The starting design is a 64-residue minibinder whose two helices lie against a DUF2586 family protein from Enterobacteriaceae. Every structure described here, and every gain, loss or lack of change, is a computational estimate rather than a measurement.

Target sequence, possibly one domain of the protein: MTWPTVNVSQKNRFNGTTNDVERVILFVGYGDTNIGKTQSLNTDSDLDKALGDKDSLLKSIVAAAANNAGQNWFAYVHVLEQPDTEAEGYKPDEDWMSAVKQAQSVASVEGILLAFDTTDKATINRATEMRVTLQASFGRFIWFALAVGGPEKDEAWSDYVTRLAALQDGIASPGVQLVPRLWGIADAH

Starting design: SKLEKILKKLQKIFYSIVFIYFFRYQRASRRGGEEEQLRLLEEFREINKIYIEILKKLVEIFEQ

Co-folded model of the target and the binder:
Amino acid sequence: MTWPTVNVSQKNRFNGTTNDVERVILFVGYGDTNIGKTQSLNTDSDLDKALGDKDSLLKSIVAAAANNAGQNWFAYVHVLEQPDTEAEGYKPDEDWMSAVKQAQSVASVEGILLAFDTTDKATINRATEMRVTLQASFGRFIWFALAVGGPEKDEAWSDYVTRLAALQDGIASPGVQLVPRLWGIADAH
Amino acid sequence: SKLEKILKKLQKIFYSIVFIYFFRYQRASRRGGEEEQLRLLEEFREINKIYIEILKKLVEIFEQ
């Protein structure tokens, strides 16, 4: 006797497969090593070789994730070249959006952390729209976690927390969420 | 400042929670379907709201 098809299709898209496989998660950020490549990382990975010897926000976030993941953690990373924001033809957010699309050819990415200090309302809106597009393409729930930088130079803490609250209030989807970074994670010591 | 020392400790705690939920999401059973994923994300969204409220309160206390 087989399980009712309706029950299976409602609970977990579990048609003909056992699917306790971990969801593929992706970190995206800037660096100077392995630019443009989507690579897997795990407990045994050498982060300096994968992400570069220089300090970077991406490496700090990946290191913090590894330190908090427990045993046998696994993720993908995509390194982007720091953009020249004054170059002719520069368009904000196009690089990470292209990286997320490219990563789909490597793995079925369902969770995405954007390790950028410059997350703003436009970035939130683009992530929300891309989530809809990716869910339509894969039939799966997509989560975007967006890093937000700390206070600007000369920004009062009260103004900063007001700005964070406004960004958070502008998010309608539980699948797009802020991860405020008050300082670099490596600088928290 | 005393505020900044407290905020650094709070950030470390918050990021530990972020990655606990991030990897719980990664490991959530697909048999629970999208309902389990949504529950985890709604819990995390509430934690973010609480975190921002705590930041507001600390700033109010130490910068008055």

In the binder's first helix, L7 rests on target W157 and W183, Q11 and Y15 hydrogen-bond to the target backbone, and F19, F22 and F23 cover a largely hydrophobic patch. The second helix runs from target F141 and W143 back toward target W157. Below, residues belong to the binder unless marked as the target's.

Q: Round 1 tries Q26->M in the first helix. What happens?

A: The swap is predicted to destabilize the complex. Q26 hydrogen-bonds to the backbone of target R23 and F74, whereas methionine only packs against target R23, V24, I25 and E110. The added packing apparently does not repay the lost bonds, and Q26 stays.

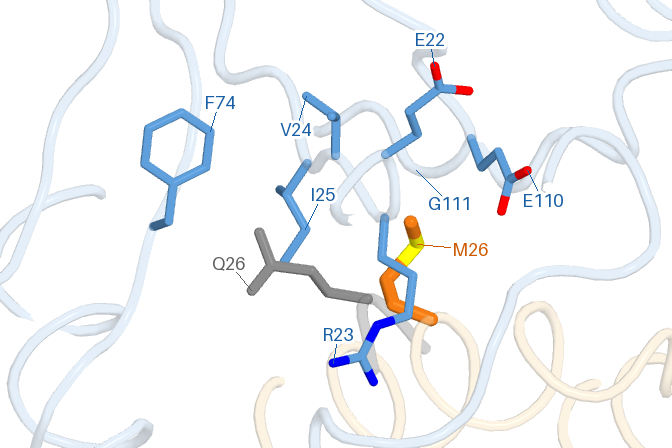
Q26->M beside target R23, I25, F74 and E110, with the old side chain gray, the new one orange and target residues blue. Here and below, any dashes link polar atoms that lie close in one sampled model; the discussion ignores those that don't recur across predictions.

Q: What does L7->H, early in the first helix, do in round 2?

A: The design is predicted to bind far worse. Leucine touches both target W157 and W183, but histidine keeps only the former. A polar ring is probably a poor substitute for a hydrocarbon side chain against these tryptophans. The swap is dropped.

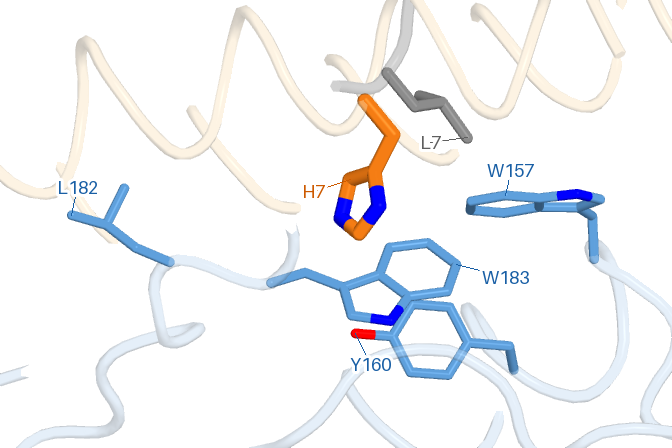
L7->H with target W157 and W183.

Q: How does the neighboring swap K8->R fare in round 3?

A: Predicted binding is about the same, so K8 stays. Arginine preserves the packing on target W183 and adds a salt bridge to target D187. However, Q11 and Y15 lose hydrogen bonding to the target backbone, which may cancel any benefit.

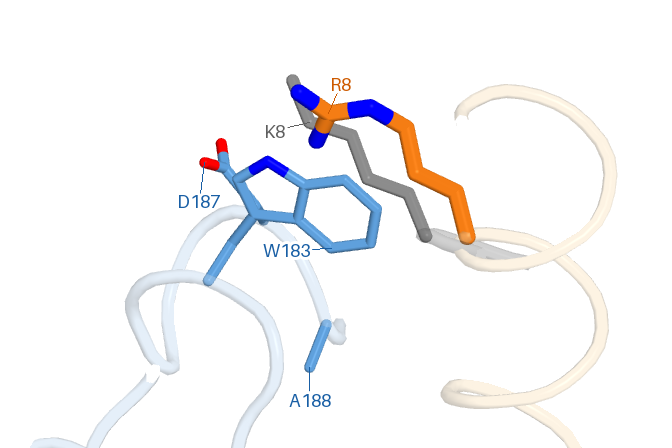
K8->R with target W183 and D187.

Q: Round 4 makes N48->Q in the second helix. What is the effect?

A: The swap is predicted to stabilize the complex. Glutamine keeps asparagine's hydrogen bond to the backbone of target L178 and adds another to target Q168. Its extra methylene plausibly lets the amide reach both partners. This becomes the best design so far, and later rounds carry Q48.

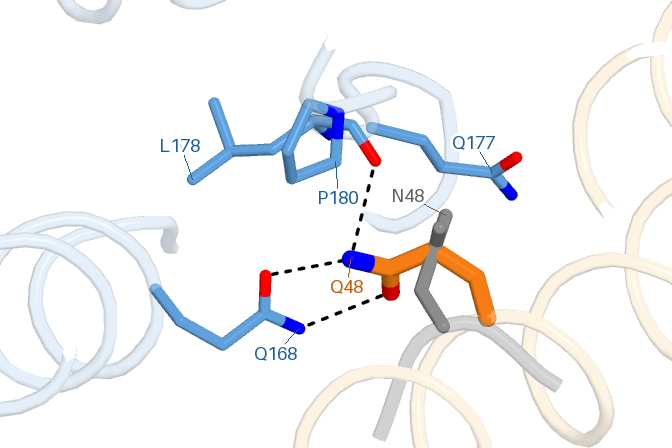
N48->Q with target Q168 and L178.

Q: What comes of L7->Y in round 5?

A: It gives a far poorer predicted binder and is dropped. Tyrosine stays on target W157 and hydrogen-bonds to target Y160, but leaves target W183. Nearby, Q11 loses bonds to the backbone of target L182 and W183, suggesting that the large ring disturbs the fit along that loop.

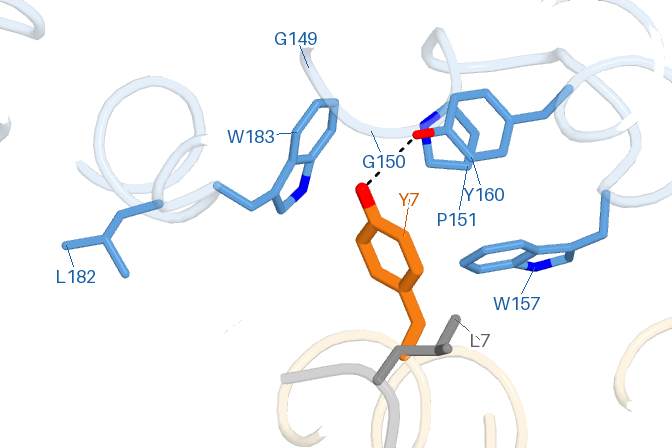
L7->Y with target W157, Y160, L182 and W183.

Q: Round 6 tests F23->M in the first helix. How does it compare?

A: This design is predicted to bind far worse than the best design so far. Phenylalanine nestles among target I25, A65, A69 and W73, while methionine merely grazes target R23. The broad aromatic ring seems to fill this hydrophobic site in a way the flexible chain does not, and F23 stays.

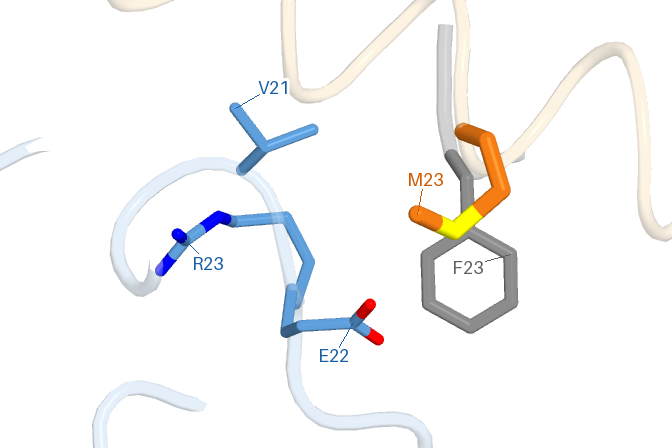
F23->M with target V21, E22 and R23, the old binder overlaid on the new pose.

Q: What follows from L55->M, in the second helix, in round 7?

A: The predicted stability of the complex hardly changes, and L55 is retained. Leucine lies against target L182 and methionine against target L164, so the swap seems to trade one hydrophobic contact for a comparable one.

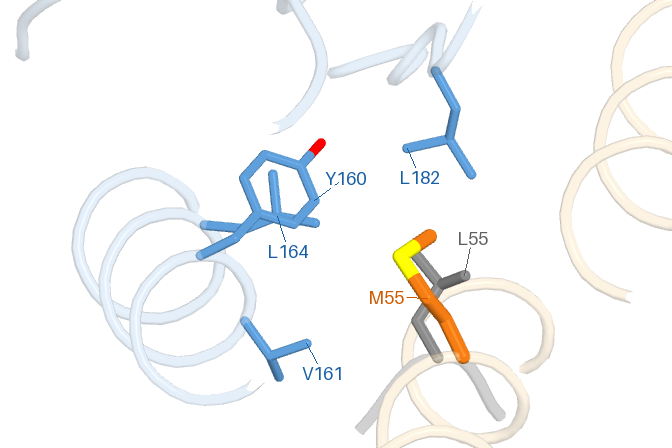
L55->M with target L164 and L182.

Q: Round 8 introduces Y15->W in the first helix. What is the result?

A: The result is a better predicted binder. Like tyrosine, tryptophan lies against target V179, P180, R181 and I185, but the hydrogen bond moves from the backbone of target V179 to that of target P180. The larger ring may fit this surface more fully while still offering a donor. The best design so far now carries W15 and Q48.

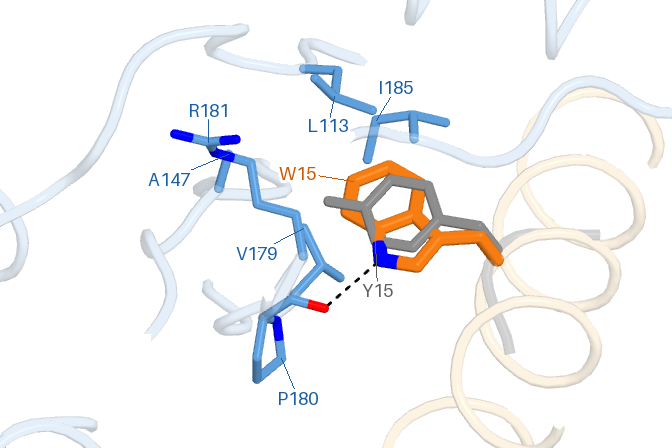
Y15->W with target V179, P180, R181 and I185.

Q: How does Q11->N, a helical turn earlier, do in round 9?

A: It is predicted to bind about as well, and Q11 stays. Glutamine bonds to the backbone of target R181 through G184, and asparagine to that of target P180, L182 and W183. Either amide appears able to hold this loop. E4, L7 and K8 lose contact with target W183, though K12 picks it up.

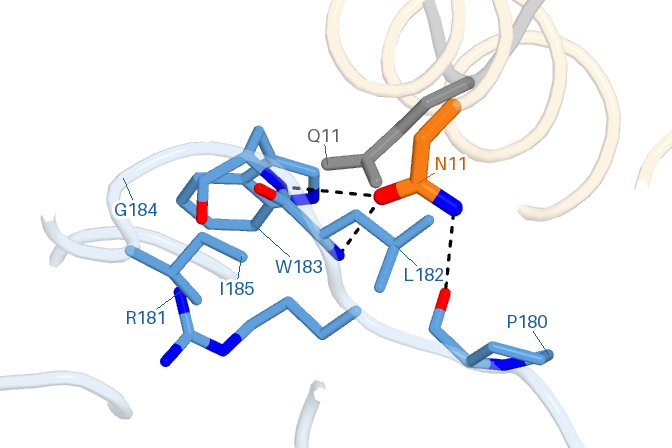
Q11->N with target P180 through I185.

Q: What about R30->K, late in the first helix, in round 10?

A: The swap is predicted to be about neutral and is not kept. Arginine only brushes target E22 and F74, and lysine only brushes target R23, so there is probably little to gain or lose.

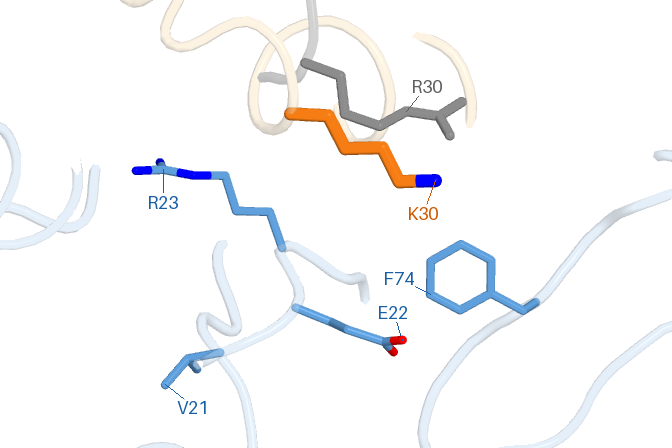
R30->K with target E22, R23 and F74.

Q: Round 11 makes E34->L, early in the second helix. What does it do?

A: Predicted binding stays roughly level, and E34 remains. Leucine packs against target F141, which glutamate scarcely reaches. The hydrophobic pairing is chemically reasonable, but the contacts do not explain why it brings no gain.

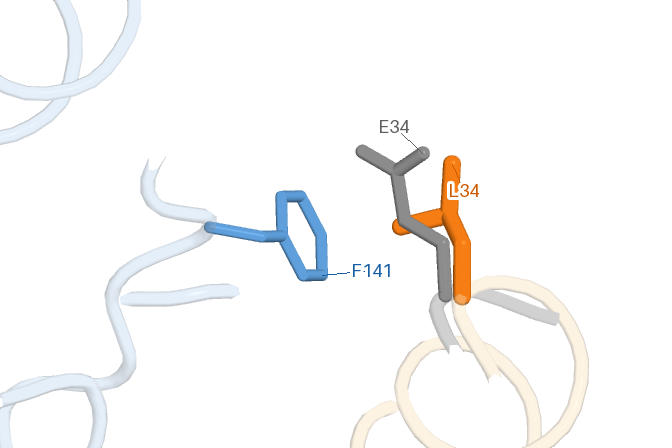
E34->L with target F141.

Q: What happens with L7->R in round 12?

A: The swap is predicted to destabilize the complex greatly and is dropped. Arginine keeps target W157 but loses target W183, while L3 and E4 come away from target W157. Histidine, tyrosine and arginine all give up the same tryptophan contact, which suggests that compact, nonpolar leucine fits here in a way that larger or more polar groups do not.

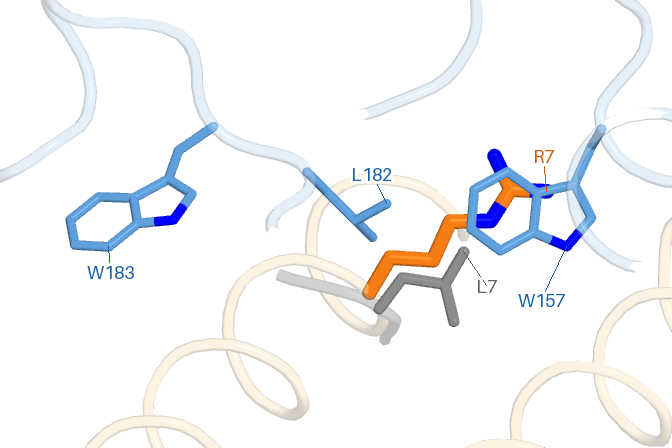
L7->R with target W157, L182 and W183.

Q: Round 13 tries I20->V in the first helix. How does it fare?

A: It gives a similar predicted binder, so I20 stays. Both side chains make only glancing contact with target N68, and the missing carbon presumably contributes little to the interface.

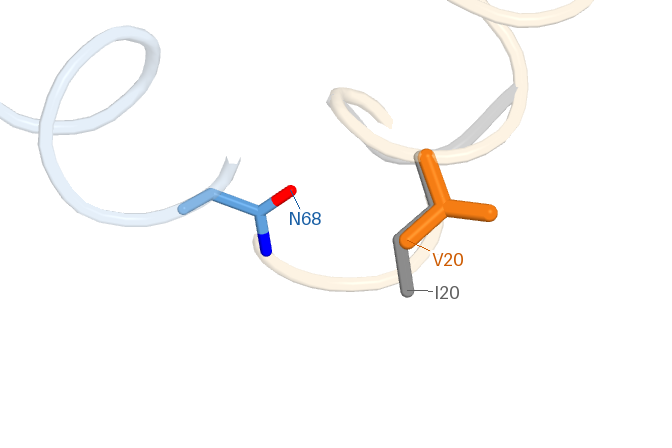
I20->V with target N68.

Q: What is the effect of I52->L, in the second helix, in round 14?

A: Predicted stability is essentially unchanged, and I52 is retained. Leucine keeps the contacts with target L164 and P180 and adds target Q168, while L55 slips off target L182. The site seems to accept either hydrophobic shape.

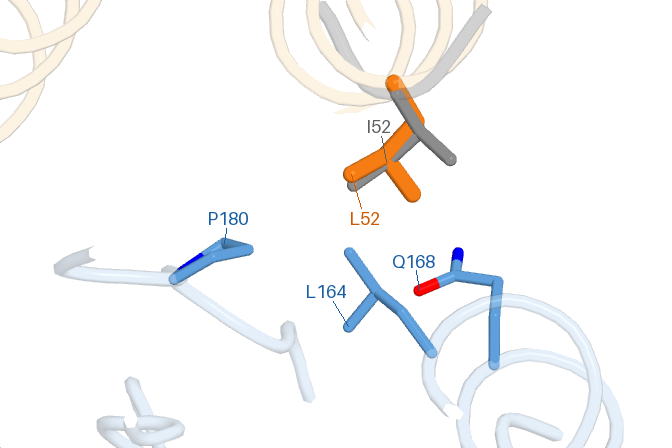
I52->L with target L164, Q168 and P180.

Q: Round 15 tests V59->H near the end of the second helix. What results?

A: The design is predicted to bind worse, so V59 stays. Valine sits against target W157, S158 and V161, but histidine touches only the tryptophan, with which L3 and E4 now lose contact. The bigger, polar ring may unsettle the spot where both helices meet that residue.

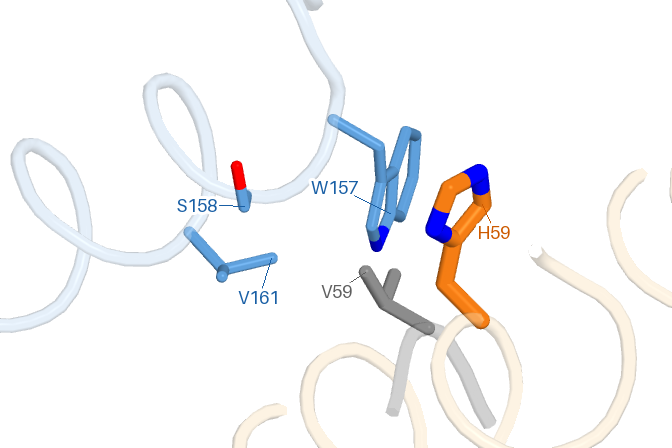
V59->H with target W157, S158 and V161.

Q: How does F44->Y, midway along the second helix, do in round 16?

A: It yields a poorer predicted binder and is dropped. Phenylalanine lies against target W143, Q177 and V179. Tyrosine keeps only target Q177 of these and hydrogen-bonds to the backbone of target L178, and the binder shifts on the target. Accommodating the hydroxyl appears to cost more in packing than the bond returns.

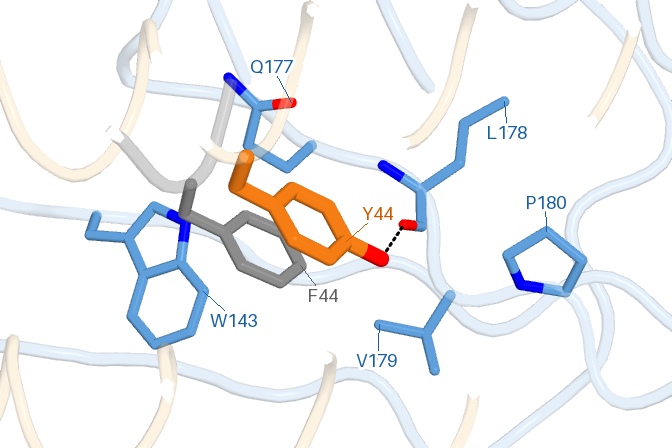
F44->Y with target W143, Q177, L178 and V179.

Q: Round 17 makes Q11->V. What happens?

A: The design is predicted to bind far worse, and Q11 stays. Valine still touches target R181 and L182, but its side chain cannot make glutamine's hydrogen bonds to the loop backbone. Since asparagine is tolerated, those bonds are probably this position's main contribution.

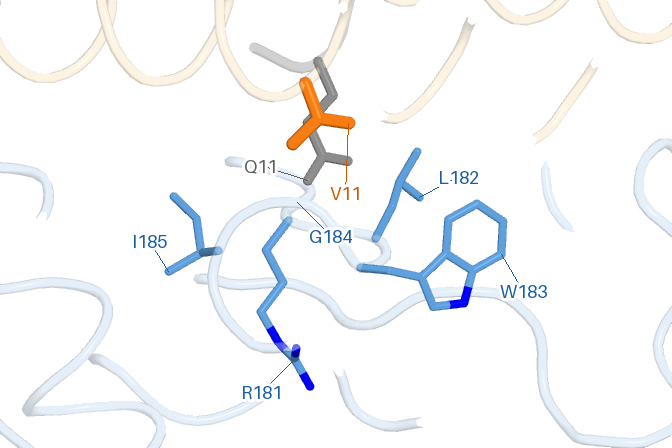
Q11->V with target R181, L182, W183 and G184.

The best design overall comes from round 8. It carries N48->Q and Y15->W and is predicted to bind far better than the starting design, with a confidently modelled interface.

Final design: SKLEKILKKLQKIFWSIVFIYFFRYQRASRRGGEEEQLRLLEEFREIQKIYIEILKKLVEIFEQ

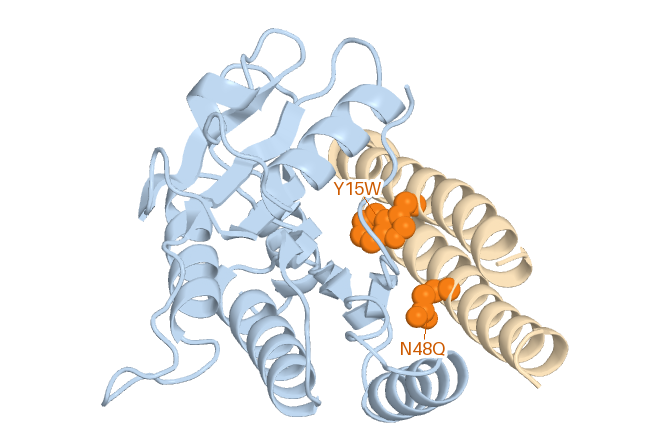
The whole final complex, with the target pale blue, the binder pale orange and the side chains from Y15->W and N48->Q as orange spheres.

Against this target, the predictions favor close hydrophobic packing combined with hydrogen bonds to the backbone of target L178 through G184. For those bonds, they favor an amide at binder position 11, tryptophan at 15, and glutamine at 48, which also reaches target Q168. For packing, they favor leucine at 7 and valine at 59 around target W157, phenylalanine at 23 against target I25 and W73, and phenylalanine at 44 against target W143. At 26, hydrogen-bonding glutamine is preferred to methionine.

The predictions disfavor larger or more polar side chains at 7 and 59, methionine in place of the ring at 23, an added hydroxyl at 44, and nonpolar replacements for the amides at 11 and 26. Positions 8, 20, 30, 34, 52 and 55 tolerate the swaps tried without benefiting, so an extra salt bridge or hydrophobic contact does not by itself make a better predicted binder.